# Reading a Binder Interface on a DNA Repair Protein

The target is a methylated-DNA–[protein]-cysteine S-methyltransferase from Bacteroides sp., a protein that repairs alkylated DNA. The binder is a 63-residue minibinder, and it covers a mixed surface. One helix offers Lys110, Met111, Ala114 and Leu115. The loop from Ile101 to Thr107 brings Pro102, Tyr103 and Glu105. A second loop, Gln75 to Asp80, is rich in charge, and Arg171 and Leu172 sit at the edge.

Structures and outcomes here are all computed, and only experiments could confirm them.

Target sequence: MRLSIPEPVYLHEFPTPWGATLMLADKCGRLALCDWTSSRHFGPHLSALSTERHHRITPLLSRTAAELSEYFDGQRRAFDIPLADASTPFMAKVRSALLTIPYGEQTTYKMLAALAGMPAGVRAVARGVALNPLSIIVPCHRVVGSDHSLTGYAGGLSVKEALLNLEAANRL

Starting binder, the first incumbent: QEDELSKEEREELRRLLARIMEHLERYLEEAENNPNSPPGYPEAYRRQRERLKEIARRFFRRQ

Co-folded model of the target and the binder:
């Protein structure tokens, strides 16, 4: 169990057509959380980051909200948002692999594990995907089962399907 | 060992990387040539392309 680092963090709730996300910026102007408020991992993610919290839209959070608005409008296919470091070297590898999956594409957990440099660790990688604290921006929704089943998603399977359908409709 | 790809997995990864790269090049070309592209948009794709190249180099450095 890891204690939260006592730093001020800045929060902004962003509504989407399929539920609300909470965005969290660290004091260095990097996005540390973007997660569905309905997710079972939401509370644990938030608690791991800080106990001192301020509801204030910062320049970073304003930029993130603008880019998310463009994404949900079908106009943005990649994000240009500085991200706080991943919590562990393992999660950094999972994130790096996720970030290579382009808009409107899908891959399997098996291939994601290979992309992450851990081809024998598919189960561990799948758990890392489920624990992604940066929903949408780090595209864990683009990873599906080898039988093309959606399998799971922090915001729920209907949200995952909606995100995939949005991207399929607007891909080049 | 456990961190090495089988021959079949290596070929599957090769096909995946090629498909992803083709997609990124198409997105980058559109972003660079579209006067309505948001600021920083082509650079987001360039970063994604560089990540992909780095992954490819890791798996295909063999002489």

## 1. Arg49→Ile

Q: Arg49 lies on the binder's helix 2 and has no steady contact with the target. Is Arg49→Ile predicted to be harmful or helpful to the complex with the target?

A: Harmful, by prediction. The incumbent stays. The model cannot place Ile49 dependably, so the contacts do not explain the loss.

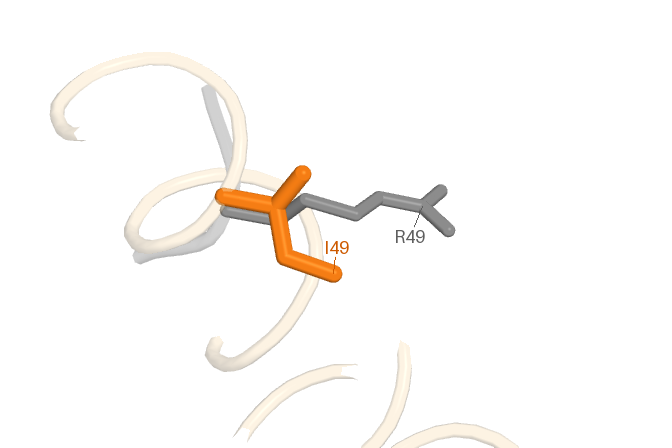
Close-up of Arg49→Ile, old side chain gray and new one orange, with no target residue (blue) close enough to be drawn. Each close-up shows one of several predicted models, with close polar atoms joined by dashes; only those that persist from model to model count as bonds in the text.

## 2. Glu12→Val

Q: Glu12, on the binder's helix 1, rests against the target's Met111. What is Glu12→Val predicted to do to affinity for the target?

A: It reduces it, according to the model, and the incumbent stays. Val12 still touches Met111, so the contact list leaves the drop unexplained.

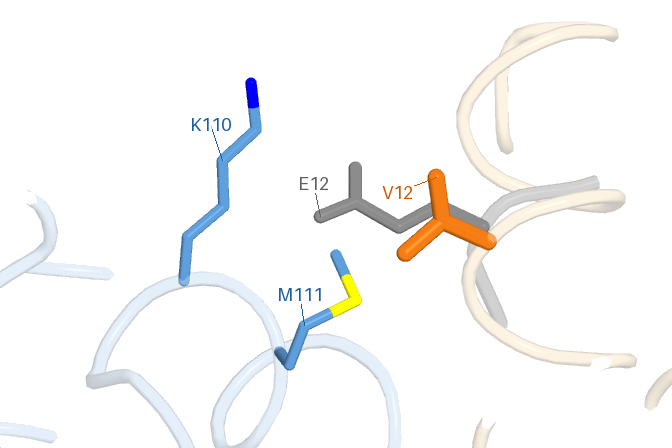
Close-up of Glu12→Val beside the target's Lys110 and Met111.

## 3. Arg26→Ala with Arg51→Gly

Q: Binder Arg26 (helix 1) lies against the target's Leu172, hydrogen-bonds to its backbone, and sits near the like-charged Arg171. Binder Arg51 (helix 2) covers Leu99. Would the variant with both replacements plausibly outcompete the incumbent for the target?

A: Plausibly not; the two are predicted to be evenly matched, and the incumbent stays. Ala26 only grazes Leu172, Gly51 only grazes Thr100, and binder Gln48 loses its contacts with Thr100. Relief from the charge of Arg171 may offset some of this, though the pair cannot be separated.

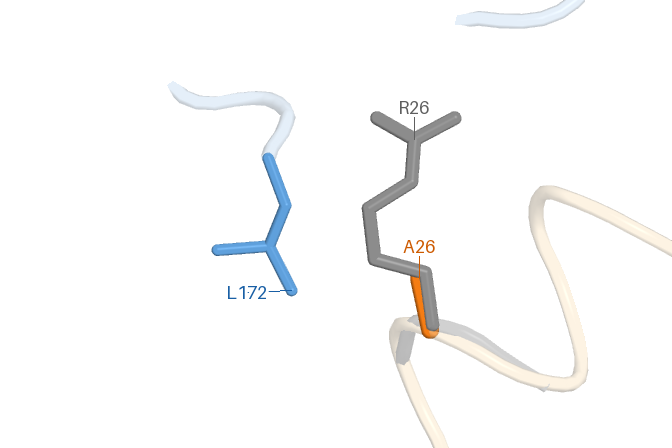
Close-up of Arg26→Ala beside the target's Leu172.

## 4. Tyr41→Asp

Q: Tyr41, at the start of the binder's helix 2, lies over the target's Arg76 and Ala78 and hydrogen-bonds to the backbone of Arg77. Is Tyr41→Asp expected to increase the binder's affinity for the target?

A: Yes, a large increase is expected, and Asp41 is carried forward in a new incumbent. Asp41 itself makes only a marginal contact with Asp80. The whole pose shifts: binder Leu5 and Glu4 gain contacts with Lys110, while His23 loses hydrogen bonds to Glu105 and Arg171. These contacts do not account for so large a gain.

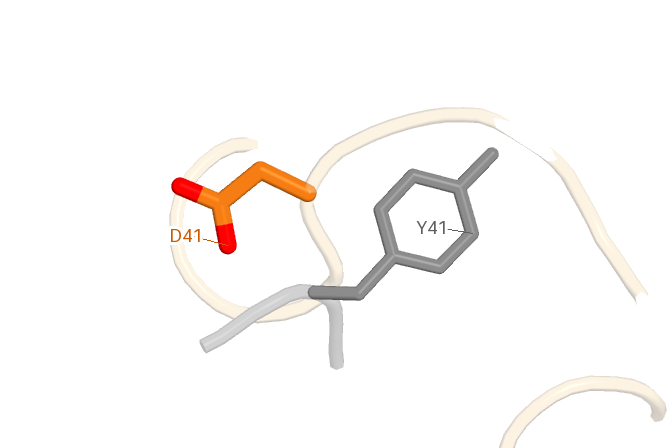
Close-up of Tyr41→Asp, the old binder laid onto the new pose, with no target residue close enough to be drawn.

## 5. Ile20→Phe

Q: Ile20, midway along the binder's helix 1, touches the target's Thr100, Pro102 and Leu115. Relative to the incumbent, would Ile20→Phe be expected to raise or lower binding to the target?

A: Raise it, most likely. Phe20 joins Asp41 in the new incumbent. The pose shifts again, and Phe20 now meets Ile101, Pro102 and Glu105. A likely reason is that the larger aromatic ring suits the nonpolar surface of Ile101 and Pro102.

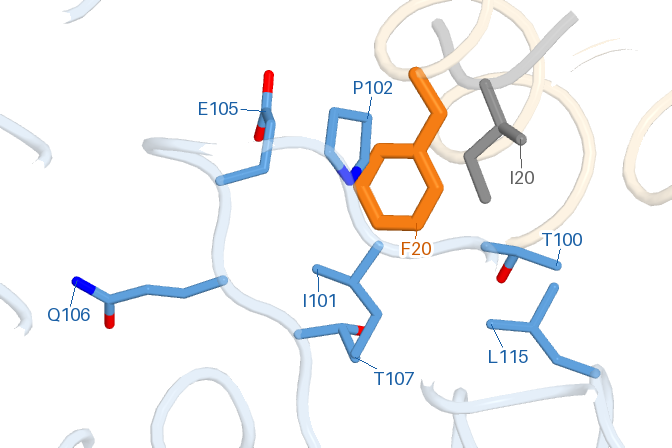
Close-up of Ile20→Phe among the target's Thr100, Ile101, Pro102, Glu105, Gln106, Thr107 and Leu115.

## 6. Ile55→Lys

Q: Ile55, on the binder's helix 2, covers the target's Leu115. Is Ile55→Lys predicted to be harmful or helpful to the complex with the target?

A: Neither; it is predicted to be roughly neutral, and the incumbent stays. Lys55 keeps touching Leu115, adds Thr100, and hydrogen-bonds to Ser96 and to the backbone of Leu115. Perhaps its long carbon chain replaces the greasy contact while its charged end finds polar partners.

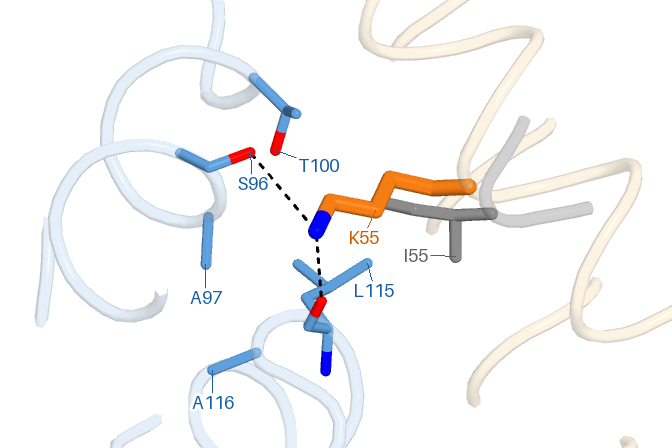
Close-up of Ile55→Lys near the target's Ser96, Ala97, Thr100, Leu115 and Ala116.

## 7. Gly40→Asn

Q: Gly40, in the loop before the binder's helix 2, only grazes the target's Asp80. What is Gly40→Asn predicted to do to affinity for the target?

A: It leaves it alone, on the model's estimate, and the incumbent stays. Asn40 hydrogen-bonds to the backbone of Gln75, Arg77 and Ala78 and lies against Arg76 and Arg77. So many new contacts might suggest a gain, and nothing in them explains why none is predicted.

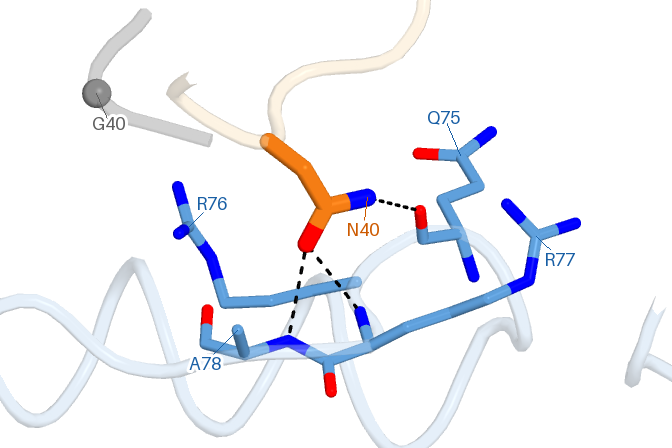
Close-up of Gly40→Asn, the old binder laid onto the new pose, with the target's Gln75, Arg76, Arg77 and Ala78.

## 8. Tyr45→Phe

Q: Tyr45, on the binder's helix 2, sits on the target's Ala78. Would the Tyr45→Phe variant plausibly outcompete the incumbent for the target?

A: Plausibly not; they are predicted to be evenly matched, and the incumbent stays. Phe45 touches both Arg77 and Ala78. The aromatic ring remains, so the hydroxyl is probably dispensable here.

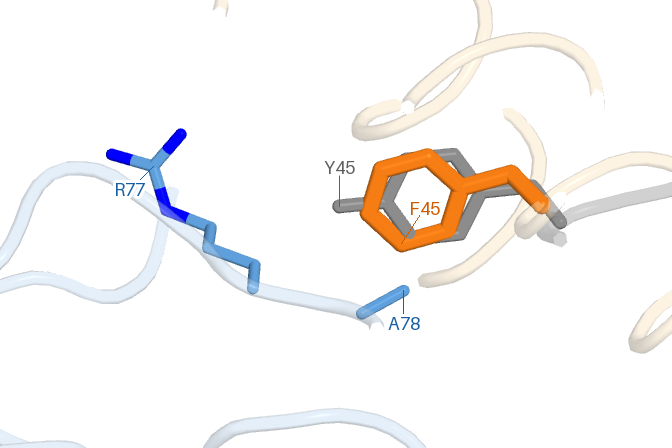
Close-up of Tyr45→Phe beside the target's Arg77 and Ala78.

## 9. Leu13→Phe with His23→Arg

Q: Both residues are on the binder's helix 1. Leu13 covers the target's Met111, Ala114 and Leu115; His23 touches and hydrogen-bonds to Glu105. Are the two replacements together expected to increase the binder's affinity for the target?

A: Yes, an increase is expected, and both Phe13 and Arg23 are carried forward. Phe13 covers the same three residues. Arg23 forms a salt bridge with Glu105, touches Pro102 and hydrogen-bonds to the backbone of Leu172, despite the like charge of Arg171 nearby. Opposite charges at Glu105 may help, but the trial cannot divide credit between the two replacements.

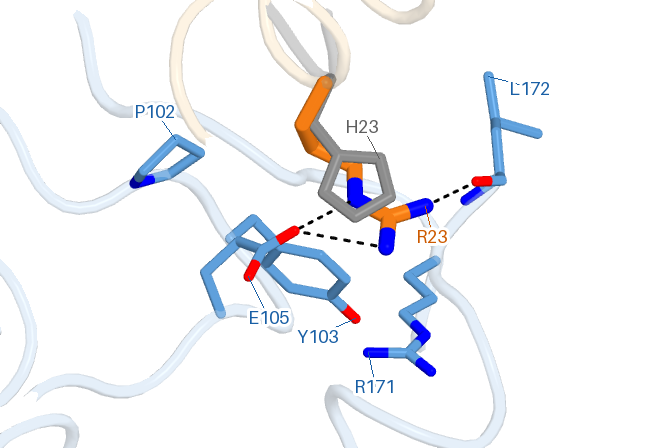
Close-up of His23→Arg near the target's Pro102, Tyr103, Glu105, Arg171 and Leu172.

## 10. Glu2→Pro

Q: Glu2, in the binder's leading loop, has no steady target contact. Relative to the incumbent, would Glu2→Pro be expected to raise or lower binding to the target?

A: Neither; it would likely leave binding unchanged, and the incumbent stays. Pro2 has no steady contact either, which fits the flat prediction.

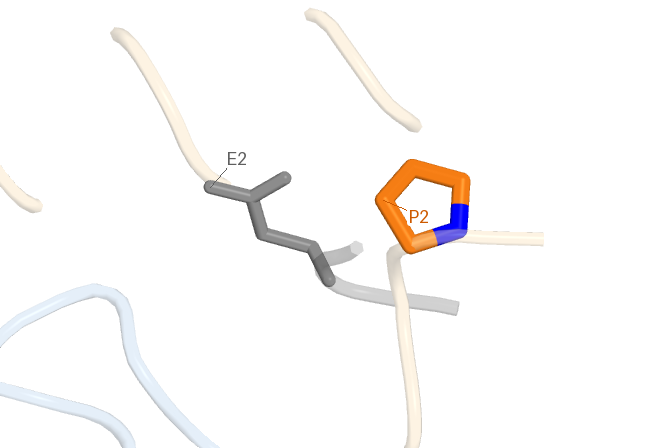
Close-up of Glu2→Pro, the old binder laid onto the new pose, with no target residue close enough to be drawn.

## 11. Glu9→Arg

Q: Glu9, near the start of the binder's helix 1, grazes the target's Lys110 and Met111. Is Glu9→Arg predicted to be harmful or helpful to the complex with the target?

A: Harmful, and by a large margin in the prediction. The incumbent stays. The binder adopts a different pose, with Arg9 against Trp18. A likely reason is that a positive charge at position 9 is repelled by Lys110.

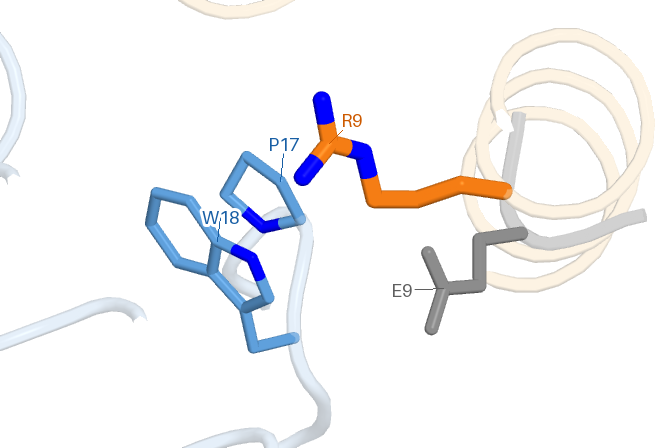
Close-up of Glu9→Arg, the old binder laid onto the new pose, with the target's Pro17 and Trp18.

## 12. Glu9→Met with Tyr45→Leu

Q: In the incumbent, binder Glu9 grazes the target's Lys110 and Met111, and binder Tyr45 covers Ala78. What are these two replacements together predicted to do to affinity for the target?

A: They leave it alone, as modelled, and the incumbent stays. Met9 settles on Lys110 and Met111, and Leu45 still covers Ala78. Uncharged Met9 brings no repulsion towards Lys110, and a nonpolar side chain seems sufficient at 45, though the two were only tried together.

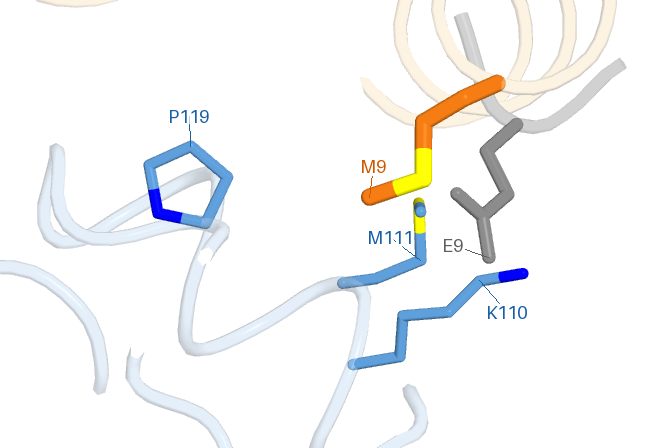
Close-up of Glu9→Met near the target's Lys110, Met111 and Pro119.

## 13. Glu30→Ala

Q: Glu30, towards the end of the binder's helix 1, lies against the target's Leu172. Would the Glu30→Ala variant plausibly outcompete the incumbent for the target?

A: Plausibly not; the prediction has them evenly matched, and the incumbent stays. Ala30 scarcely reaches Leu172, so that contact probably contributes little.

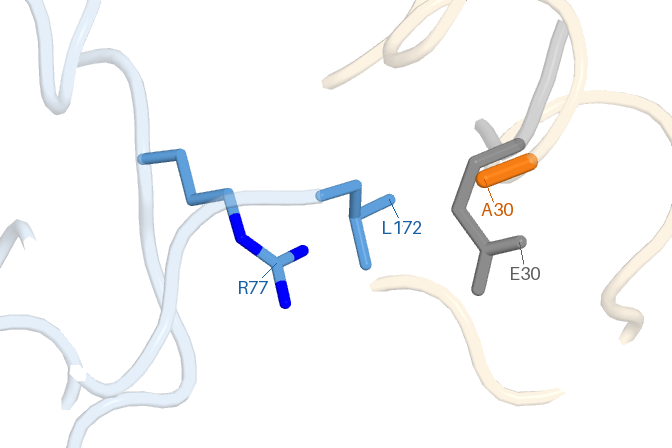
Close-up of Glu30→Ala near the target's Arg77 and Leu172.

## 14. Phe13→Leu with Arg51→Gly

Q: Binder Phe13 covers the target's Met111, Ala114 and Leu115, while binder Arg51 touches Leu99 and Thr100. Are these replacements together expected to increase the binder's affinity for the target?

A: No; no change is expected, and the incumbent stays. Leu13 keeps Met111 and Ala114 but loses Leu115, and Gly51 only grazes Thr100. Elsewhere, binder Glu9 gains a salt bridge with Lys110. Leucine is also nonpolar, which may be why it serves, though the pairing leaves this uncertain.

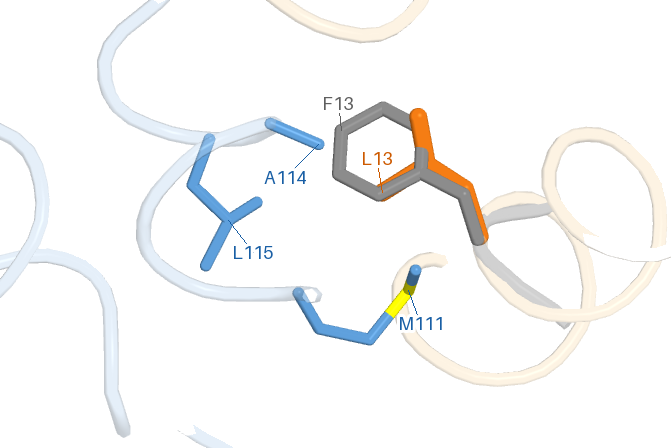
Close-up of Phe13→Leu beside the target's Met111, Ala114 and Leu115.

## 15. Asp41→Ala with Arg51→Gly

Q: In the incumbent, binder Asp41 forms a salt bridge with the target's Arg76, and binder Arg51 touches Leu99 and Thr100. Relative to the incumbent, would the two replacements be expected to raise or lower binding to the target?

A: Raise it, most likely. Ala41 and Gly51 are both carried forward. Ala41 barely meets Arg76 and Gly51 barely meets Thr100, yet binder Pro38 and Pro39 gain contacts with Arg76, and Arg26 gains Leu172. The direct contacts shrink, so they do not explain the gain, and neither replacement can claim it alone.

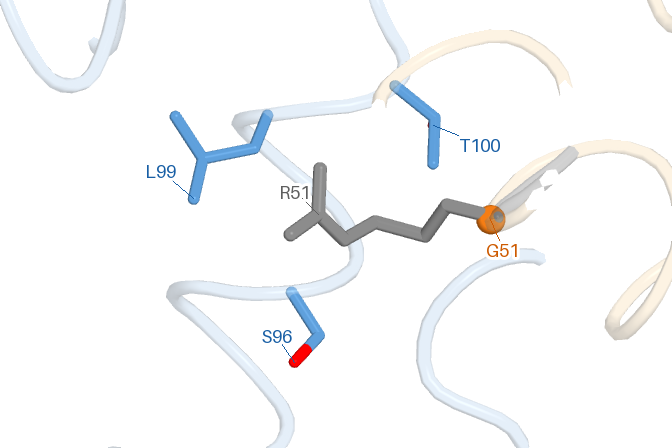
Close-up of Arg51→Gly near the target's Ser96, Leu99 and Thr100.

## 16. Ala44→Arg with Arg47→Lys

Q: Both residues are on the binder's helix 2. Ala44 covers the target's Ala78, and Arg47 forms a salt bridge with Asp80. Are the two replacements together predicted to be harmful or helpful to the complex with the target?

A: Harmful, by prediction, and the incumbent stays. Arg44 takes over the salt bridge with Asp80 and touches Phe79, while Lys47 has no steady contact. Binder Pro38, Pro39 and Tyr45 also lose contacts with Arg76 and Arg77. Charge pairing is merely exchanged, so those losses may matter, but the two replacements cannot be separated.

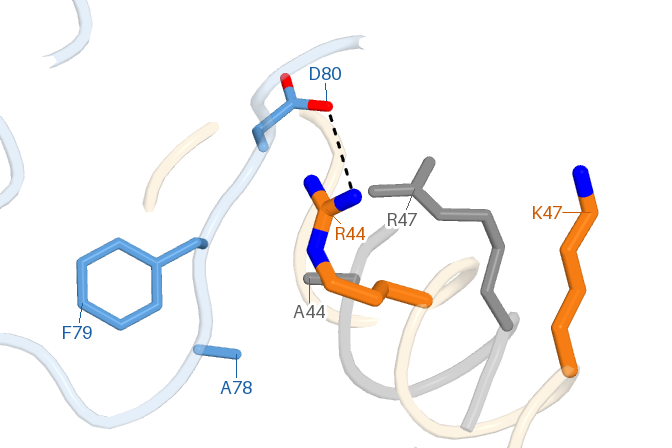
Close-up of Ala44→Arg and Arg47→Lys near the target's Ala78, Phe79 and Asp80.

## 17. Glu12→Trp

Q: Binder Glu12 rests against the target's Met111. What is Glu12→Trp predicted to do to affinity for the target?

A: It leaves it alone, in the model's estimate, and the incumbent stays. Trp12 only grazes Met111. Valine kept that contact and fared worse, so contact with Met111 does not explain this position.

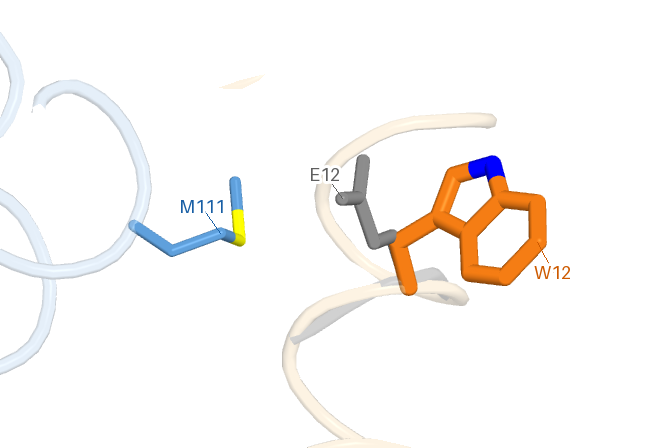
Close-up of Glu12→Trp beside the target's Met111.

## 18. Arg19→Val

Q: Arg19, on the binder's helix 1, forms a salt bridge with the target's Glu105 and hydrogen-bonds to the backbone of Gln106. Would the Arg19→Val variant plausibly outcompete the incumbent for the target?

A: Plausibly not; they are predicted to be evenly matched, and the incumbent stays. Val19 only brushes Glu105. Binder Arg23 also pairs with Glu105, which may make Arg19 partly redundant.

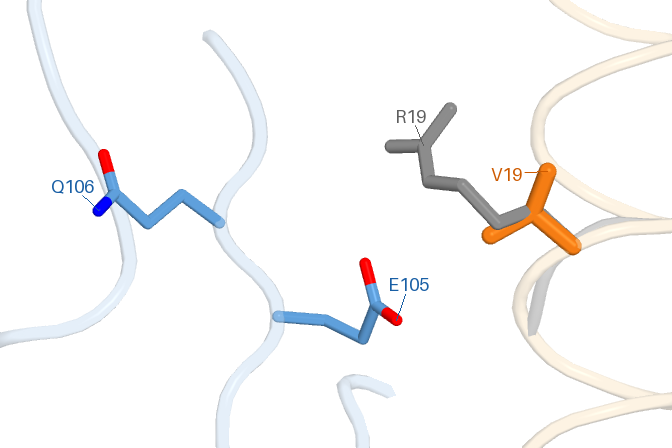
Close-up of Arg19→Val near the target's Glu105 and Gln106.

## The best design and what this target wants

The overall best is the incumbent from trial 15. It carries Phe13, Phe20, Arg23, Ala41 and Gly51, and is predicted to bind far better than the start.

Final binder: QEDELSKEEREEFRRLLARFMERLERYLEEAENNPNSPPGAPEAYRRQREGLKEIARRFFRRQ

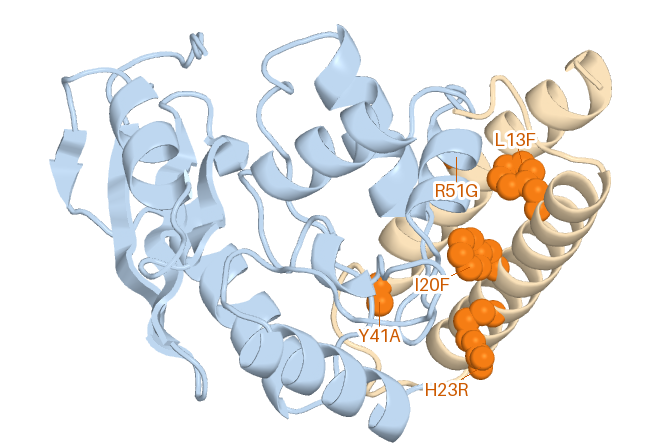
The whole final complex, target pale blue and binder pale orange, with the side chains that differ from the start as orange spheres.

The predictions favor a nonpolar strip on the binder's helix 1. Position 13 faces Met111, Ala114 and Leu115 and appears to accept leucine or phenylalanine. Position 20 favors phenylalanine over isoleucine, against Ile101 and Pro102. Arginine at 23 suits acidic Glu105, though its gain came together with Phe13.

On helix 2, position 45 needs a nonpolar surface over Ala78, and the tyrosine hydroxyl looks dispensable. Position 41 does better without tyrosine; alanine is in the best design, but it arrived with Gly51. Keeping Ala44 and Arg47 is the safer choice, since changing both is predicted to hurt.

Avoid a positive charge at 9, close to Lys110, and be wary of valine at 12 and isoleucine at 49. Positions 2, 19, 30, 40 and 55 each tolerated the one replacement tried. The wider lesson is that adding contacts did not reliably improve the prediction, and losing them did not reliably harm it.